# Side-chain changes in a minibinder for a helix-turn-helix protein

The starting design is an 89-residue minibinder that rests its second and third helices against the target, a helix-turn-helix domain-containing protein.

Target sequence: MNISEKLKAIRTAEGLTQVQLCEIMELSISTLKKVEAGYNDPALATIMKITKHPKFQKYALWLISDTTAPEAGQISPTLSPDGQNNKILSHSDRKTG

Starting binder: SIPDRQEKEVDKILKITKKLSKKPKTKKARRRFRKIAKLAKKTARKAYRIIAKASKEKDPDEKEKIENKAELHILVLELLLKKLRQVLN

Predicted complex (target, then binder):
């Protein structure tokens, strides 16, 4: 998995849109779009920003080495495709207002 | 130089890890500590290799890229050290 694919996996596992990730990380949306589309590699400064952030530091080992250590609080993102619809999420935004 | 500072930071983290290894509270904590410390040692070995590569690089742009990679490994070492301290509590 290349680094761009890993960054997208992290964002998706956290349930974030590209806009939301850019707000958290103070990144430009055009930069993130080009990185996730595979046009540009992420700058190492961008990778360092993500791995220092409290929300994403649990993925730092996996980002640099493809390994995990749950005993050290280091995990990989996982997608659970199953129908485990926790309450998800669905917001319940009804618009009748 | 940046590689010299980075080497000293790795040295410091390993020295602290060794010092903390003398404070086992239980067999369970000692076992957990040892697993994480092994990973920290592996990560430090990789960091030293990257730092040595940065010291030899003459192109400033390439040198900076290698130094950034070393910094990522040092960041992971700091996270592992934080976890080692938590195992002792």
């Amino acid at each position: 998995m290349n680094i761009s694919e890993k960054l997208k996996a992290i964002r998706t596992a956290e349930g974030l849109t590209q806009v939301q990730l850019c707000e958290i990380m103070e990144l430009s949306i055009s930069t993130l779009k080009k990185v996730e589309a595979g046009y540009n590699d992420p700058a190492l400064a961008t990778i360092m920003k993500i791995t220092k952030h409290p929300k994403f530091q649990k993925y730092a080992l996996w980002l640099i080495s493809d390994t995990t250590a749950p005993e050290a609080g280091q995990i990989s993102p996982t997608l659970s495709p199953d129908g485990q619809n926790n309450k998800i999420l669905s917001h319940s935004d009804r618009k009748t207002g | 130089s940046i590689p010299d500072r980075q080497e000293k930071e790795v040295d410091k983290i390993l020295k602290i890890t060794k010092k903390l290894s003398k404070k086992p509270k239980t067999k369970k904590a000692r076992r957990r500590f040892r697993k994480i410390a092994k990973l920290a040692k592996k990560t430090a070995r990789k960091a030293y290799r990257i730092i040595a590569k940065a010291s030899k690089e003459k192109d400033p742009d390439e040198k900076e890229k290698i130094e950034n990679k070393a910094e990522l490994h040092i960041l992971v070492l700091e996270l592992l050290l934080k976890k080692l301290r938590q195992v002792l509590n």

Binder helix 3 lays Leu72, Leu75 and Val76 across a largely hydrophobic surface that includes target Ile47, Met48, Ala60, Leu61 and Ile64, while binder Leu79 meets target Gln57. From helix 2, binder Ile36 reaches target loop residues Glu71 and Ala72. Below, residues are the binder's unless marked as the target's.

All structures and outcomes here are computed rather than measured.

## Asn68Phe

Does Asn68Phe increase binding, decrease it or leave it unchanged?

Prediction: Binding decreases. Either residue at this helix 3 position touches target Leu44, but Leu72 loses target Met48 and Leu75 loses target Thr51. The bulky ring may unsettle packing farther along the helix.

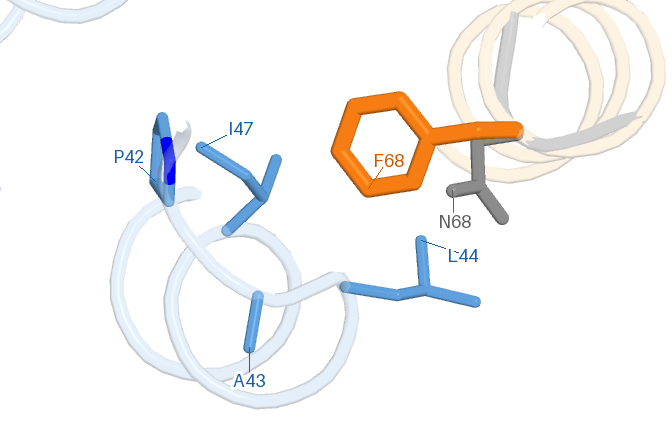
Asn68Phe near target Leu44 and Ile47, with the old binder overlaid on the new pose (old side chain gray, new orange, target residues blue). The close-ups each come from a single predicted structure, whose polar contacts are dashed; the text counts only contacts that most of the models share.

## Leu79Asp

What's the binding verdict on Leu79Asp?

Prediction: Unfavorable, with much weaker binding. Leucine lies against target Gln57, whereas the aspartate variant has no reliable bound arrangement. Burying a short, charged side chain here is probably costly.

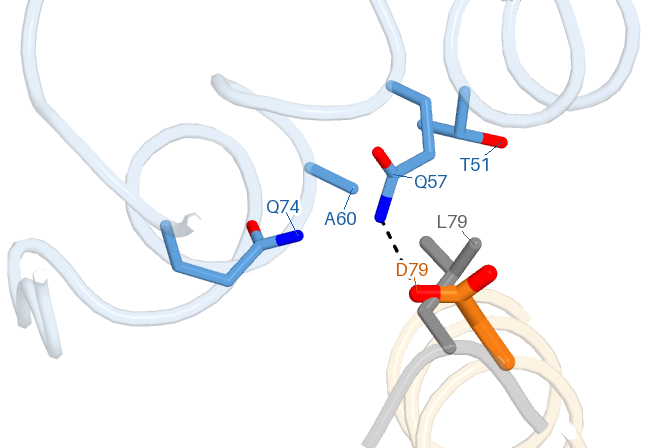
Leu79Asp beside target Thr51, Gln57, Ala60 and Gln74.

## Ile36Met + Leu75Val

What does Ile36Met + Leu75Val do to affinity?

Prediction: It reduces it. Met36 keeps target Ala72 but loses target Glu71, and the shorter Val75 trades target Thr51 for target Met48. Leu72 and Lys83 also lose packing. This variant cannot separate the two changes.

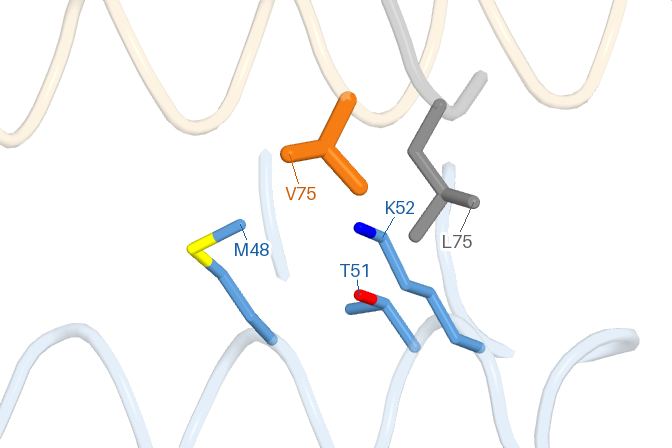
Leu75Val beside target Met48, Thr51 and Lys52.

## Leu72Phe + Leu79Ala

Where does Leu72Phe + Leu79Ala land relative to the best design so far?

Prediction: Far below it. No convincing complex emerges. Phenylalanine may crowd the spot where leucine meets target Ile47, Met48 and Ile64, while alanine may leave a gap beside target Gln57.

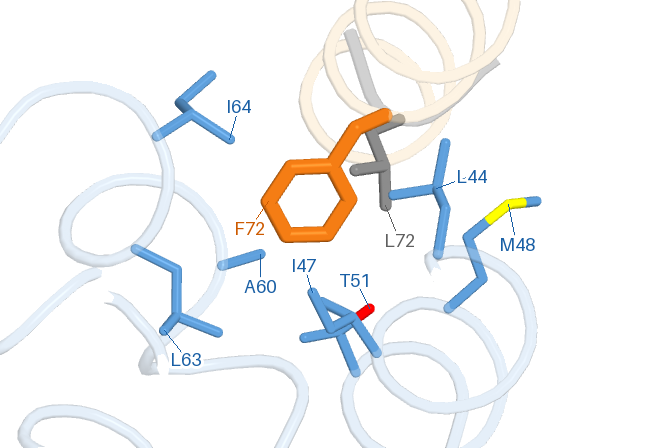
Leu72Phe among target Leu44, Ile47, Met48 and Ile64.

## Val76Leu

Is binding increased, decreased or unchanged by Val76Leu?

Prediction: Greatly increased. Leucine touches target Ala60, Leu61 and Ile64 just as valine does, and nearby residues even lose contacts. Its extra reach may fill this hydrophobic patch more snugly. The change is carried forward.

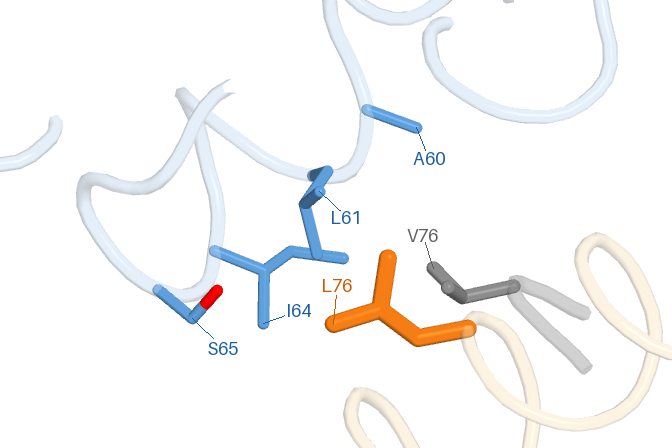
Val76Leu with target Ala60, Leu61, Ile64 and Ser65.

## Ile36Met

What's the verdict on adding Ile36Met alone?

Prediction: Unfavorable, with weaker binding. Methionine again holds target Ala72 but gives up target Glu71, with mixed gains and losses elsewhere. Compact, branched isoleucine seems to fit this loop better than a flexible chain.

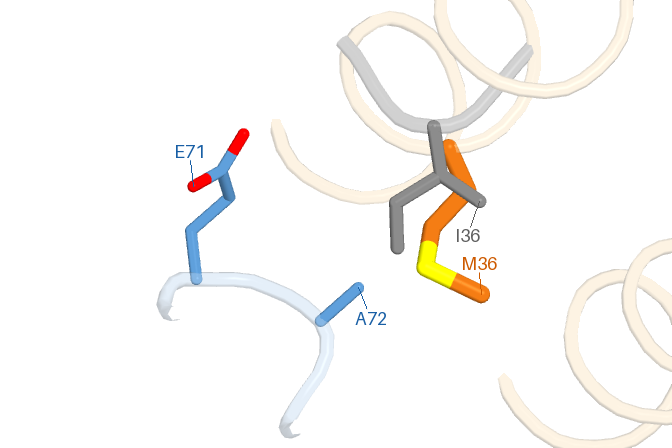
Ile36Met next to target Glu71 and Ala72.

## Leu79Gln

How does Leu79Gln affect affinity?

Prediction: It reduces it. Glutamine replaces leucine's packing against target Gln57 and Gln74 with a hydrogen bond to the backbone of target Thr51, and Ile36 loses its hold on the loop. The bond apparently cannot repay the lost packing.

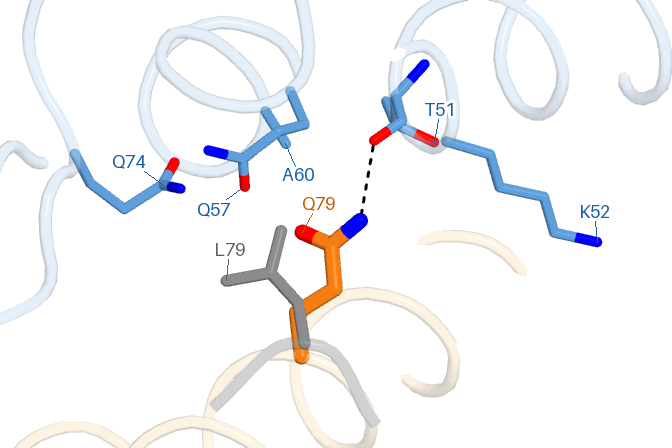
Leu79Gln near target Thr51, Gln57 and Gln74.

## Leu39Val + Leu72Glu

Where does Leu39Val + Leu72Glu rank against the best design so far?

Prediction: Above it. Val39 in helix 2 keeps target Leu61 and adds target Ala69. Glu72 keeps target Ile47 and Ile64 but loses target Leu44, while His73 regains target Ile64. A charge is an unlikely fit for that nonpolar surface, but neither change is tested alone. Both are carried forward.

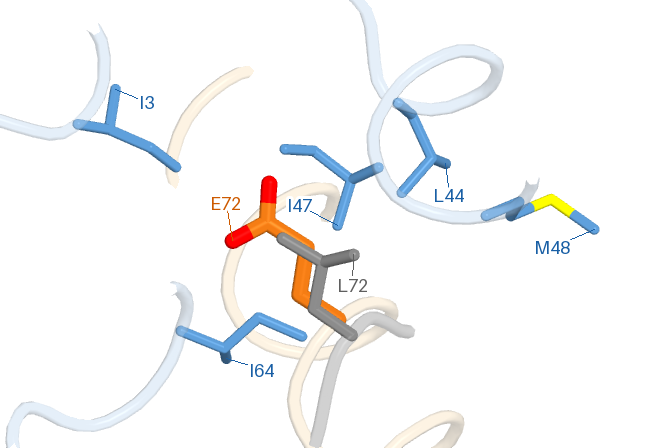
Leu72Glu among target Leu44, Ile47 and Ile64.

## Ser55Lys + Asn68Asp + Leu75Ala + Gln86Glu

Does Ser55Lys + Asn68Asp + Leu75Ala + Gln86Glu increase binding, decrease it or leave it unchanged?

Prediction: Binding is essentially unchanged. Positions 55 and 86 make no lasting target contact before or after. Asp68 sits more firmly on target Leu44, and Ala75 still reaches target Met48, suggesting that position 75 needs little bulk. The variant is not kept.

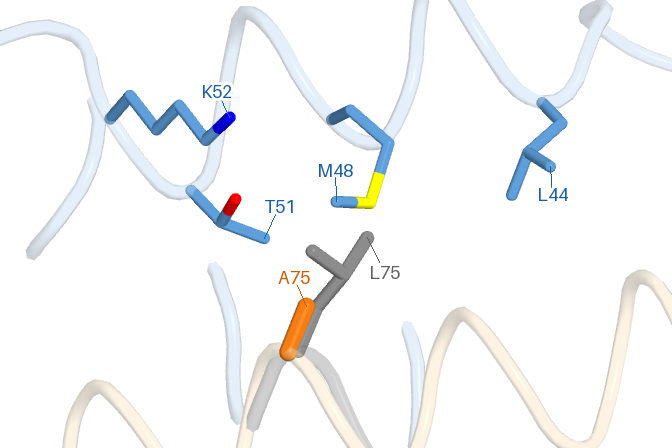
Leu75Ala with target Leu44, Met48, Thr51 and Lys52.

## Leu79Met

What's the binding verdict on Leu79Met?

Prediction: Indifferent, with no real change. Leucine now only grazes target Gln57, Ala60 and Gln74. Methionine presses against these and target Thr51, but Arg32 and Ile36 lose target Glu71. A similarly sized nonpolar chain seems acceptable, though leucine stays.

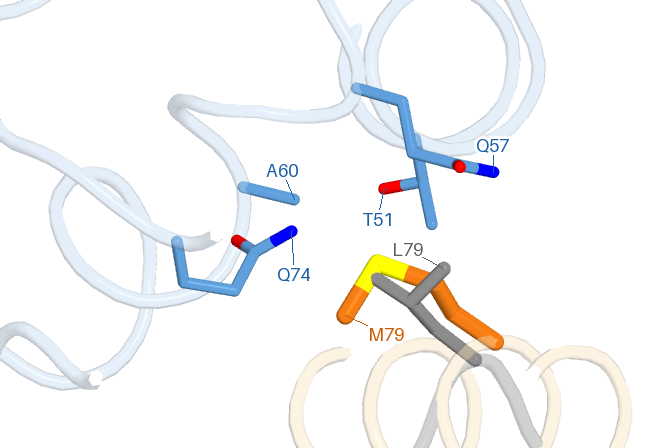
Leu79Met among target Thr51, Gln57, Ala60 and Gln74.

## Thr43Ile + Glu71Leu + Glu72Leu + Gln86Glu

What does Thr43Ile + Glu71Leu + Glu72Leu + Gln86Glu do to affinity?

Prediction: It raises it. In helix 2, Thr43 only brushes target Leu61, whereas Ile43 settles against target Leu61 and Thr67. Restored Leu72 recovers target Leu44, which Leu71 touches more lightly than glutamate does. Glu86 stays off the interface. New hydrogen bonds link Lys46 to target Thr67 and His73 to target Ser65. Better hydrophobic matching plausibly helps, though no single change can take the credit. All four are carried forward.

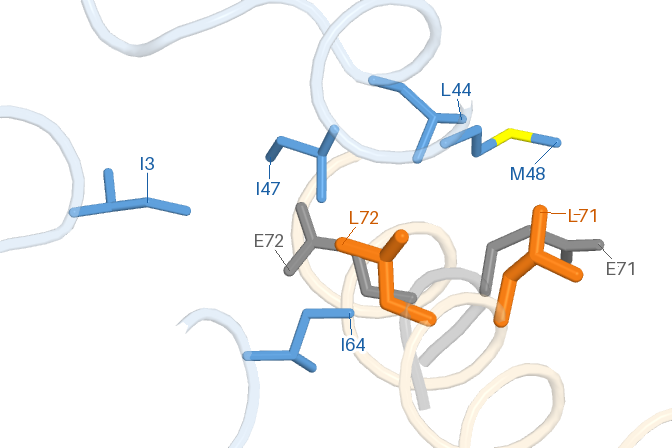
Glu72Leu and Glu71Leu near target Leu44, Ile47, Met48 and Ile64.

## Leu75Phe

Where does Leu75Phe land relative to the best design so far?

Prediction: On par. The ring keeps target Met48 and adds target Thr51 and Lys52. As with alanine, size here appears to matter little. Leucine is retained.

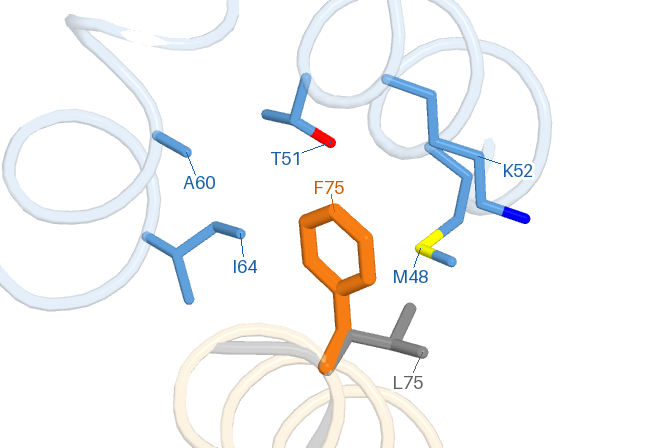
Leu75Phe beside target Met48, Thr51 and Lys52.

## Ile36Val + Leu71His + Leu79Arg + Leu80Gln

Is binding increased, decreased or unchanged by Ile36Val + Leu71His + Leu79Arg + Leu80Gln?

Prediction: Greatly decreased. The binder shifts, with Val36 losing the target loop and Gln80 losing target Leu61. His71 leans on target Leu44, while Arg79 leaves target Gln57 to form hydrogen bonds with target Met48 and Thr51. These bonds, and a salt bridge from Lys38 to target Glu71, seem poor substitutes for the nonpolar packing.

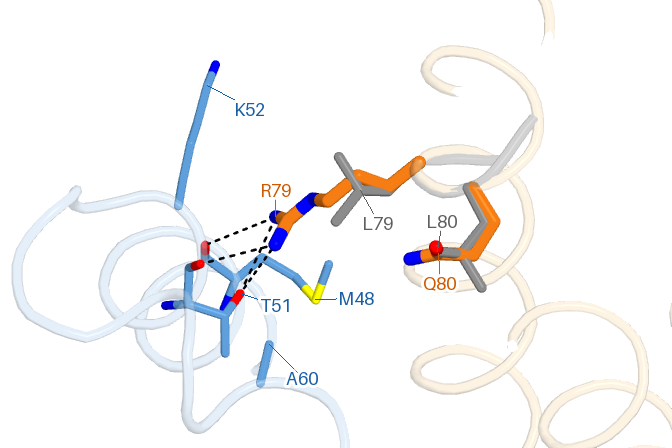
Leu79Arg and Leu80Gln with target Met48, Thr51, Lys52 and Ala60, the old binder overlaid on the new pose.

## Ile36Asp + Ile43Gly + Leu76Phe + Lys83Ile

What's the verdict on Ile36Asp + Ile43Gly + Leu76Phe + Lys83Ile?

Prediction: Unfavorable, with much weaker binding. All four replaced residues touch the target, and the variant yields no trustworthy pose. Aspartate may repel target Glu71, glycine may loosen helix 2, and phenylalanine may overfill the patch around target Leu61.

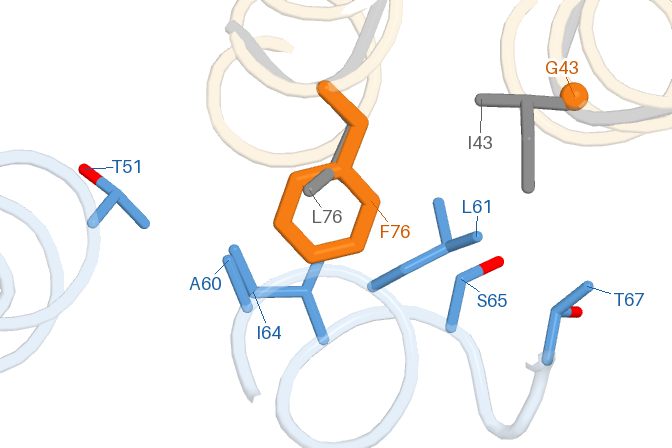
Leu76Phe and Ile43Gly near target Ala60, Leu61, Ile64 and Thr67, the variant overlaid on the earlier design's pose.

## Ile43His + Leu79Thr

How does Ile43His + Leu79Thr affect affinity?

Prediction: It reduces it sharply. Ile43's packing against target Leu61 and Thr67, and Leu79's against target Gln57, give way to glancing contacts. Arg32 and Lys46 also lose hydrogen bonds. The more polar replacements probably fill these sites poorly, although either could dominate.

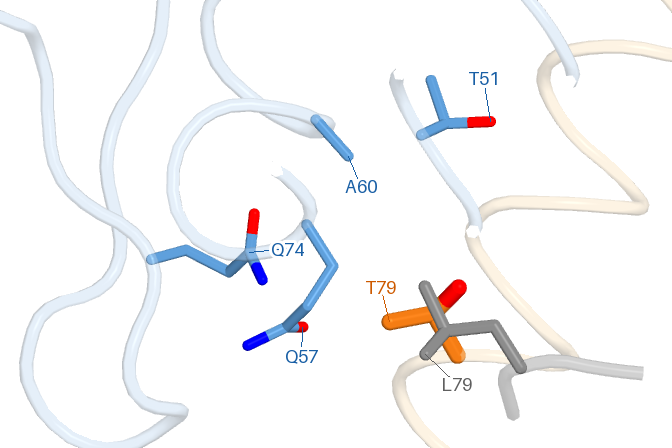
Leu79Thr near target Thr51, Gln57, Ala60 and Gln74.

## Leu71Tyr

Where does Leu71Tyr rank against the best design so far?

Prediction: On par. Leucine skims target Leu44, while tyrosine rests against target Leu44 and Met48. The added contact brings no clear benefit, suggesting a peripheral position. Leucine stays.

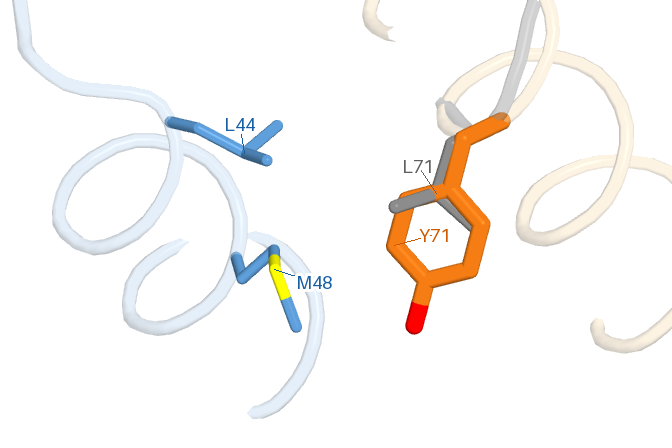
Leu71Tyr beside target Leu44 and Met48.

## What this target wants from a binder

The best design overall carries Leu39Val + Thr43Ile + Glu71Leu + Val76Leu + Gln86Glu. It has a confidently modelled interface and is predicted to bind far better than the start.

Final binder: SIPDRQEKEVDKILKITKKLSKKPKTKKARRRFRKIAKVAKKIARKAYRIIAKASKEKDPDEKEKIENKALLHILLLELLLKKLREVLN

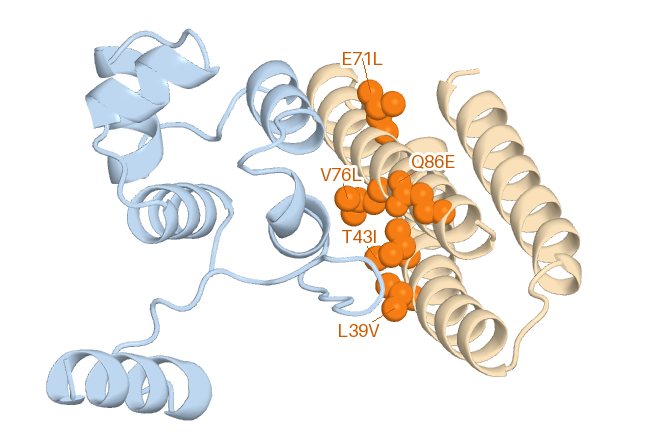
The final complex, with the target pale blue, the binder pale orange and side chains that differ from the start as orange spheres.

The predictions favor a row of aliphatic side chains on helix 3. Leucine at 76, against target Ala60, Leu61 and Ile64, gives the clearest gain. Position 79 suits leucine or methionine. Leu72 and Leu80 extend the nonpolar face, although their evidence comes from combined changes, and glutamate at 72 also appears in an improved variant.

On helix 2, the predictions favor Ile36 against the target loop, along with Val39 and Ile43, each introduced with other changes. Arg32 and Lys46, together with His73 on helix 3, supply flanking hydrogen bonds. Positions 55, 71, 75 and 86 appear more tolerant.

The predictions argue against polar or charged residues at 79, methionine at 36 and phenylalanine at 68. Phenylalanine at 72 or 76 and glycine or histidine at 43 are suspect, though seen only in combinations. Extra contacts alone do not ensure a predicted gain, and trading nonpolar packing for hydrogen bonds is best avoided here.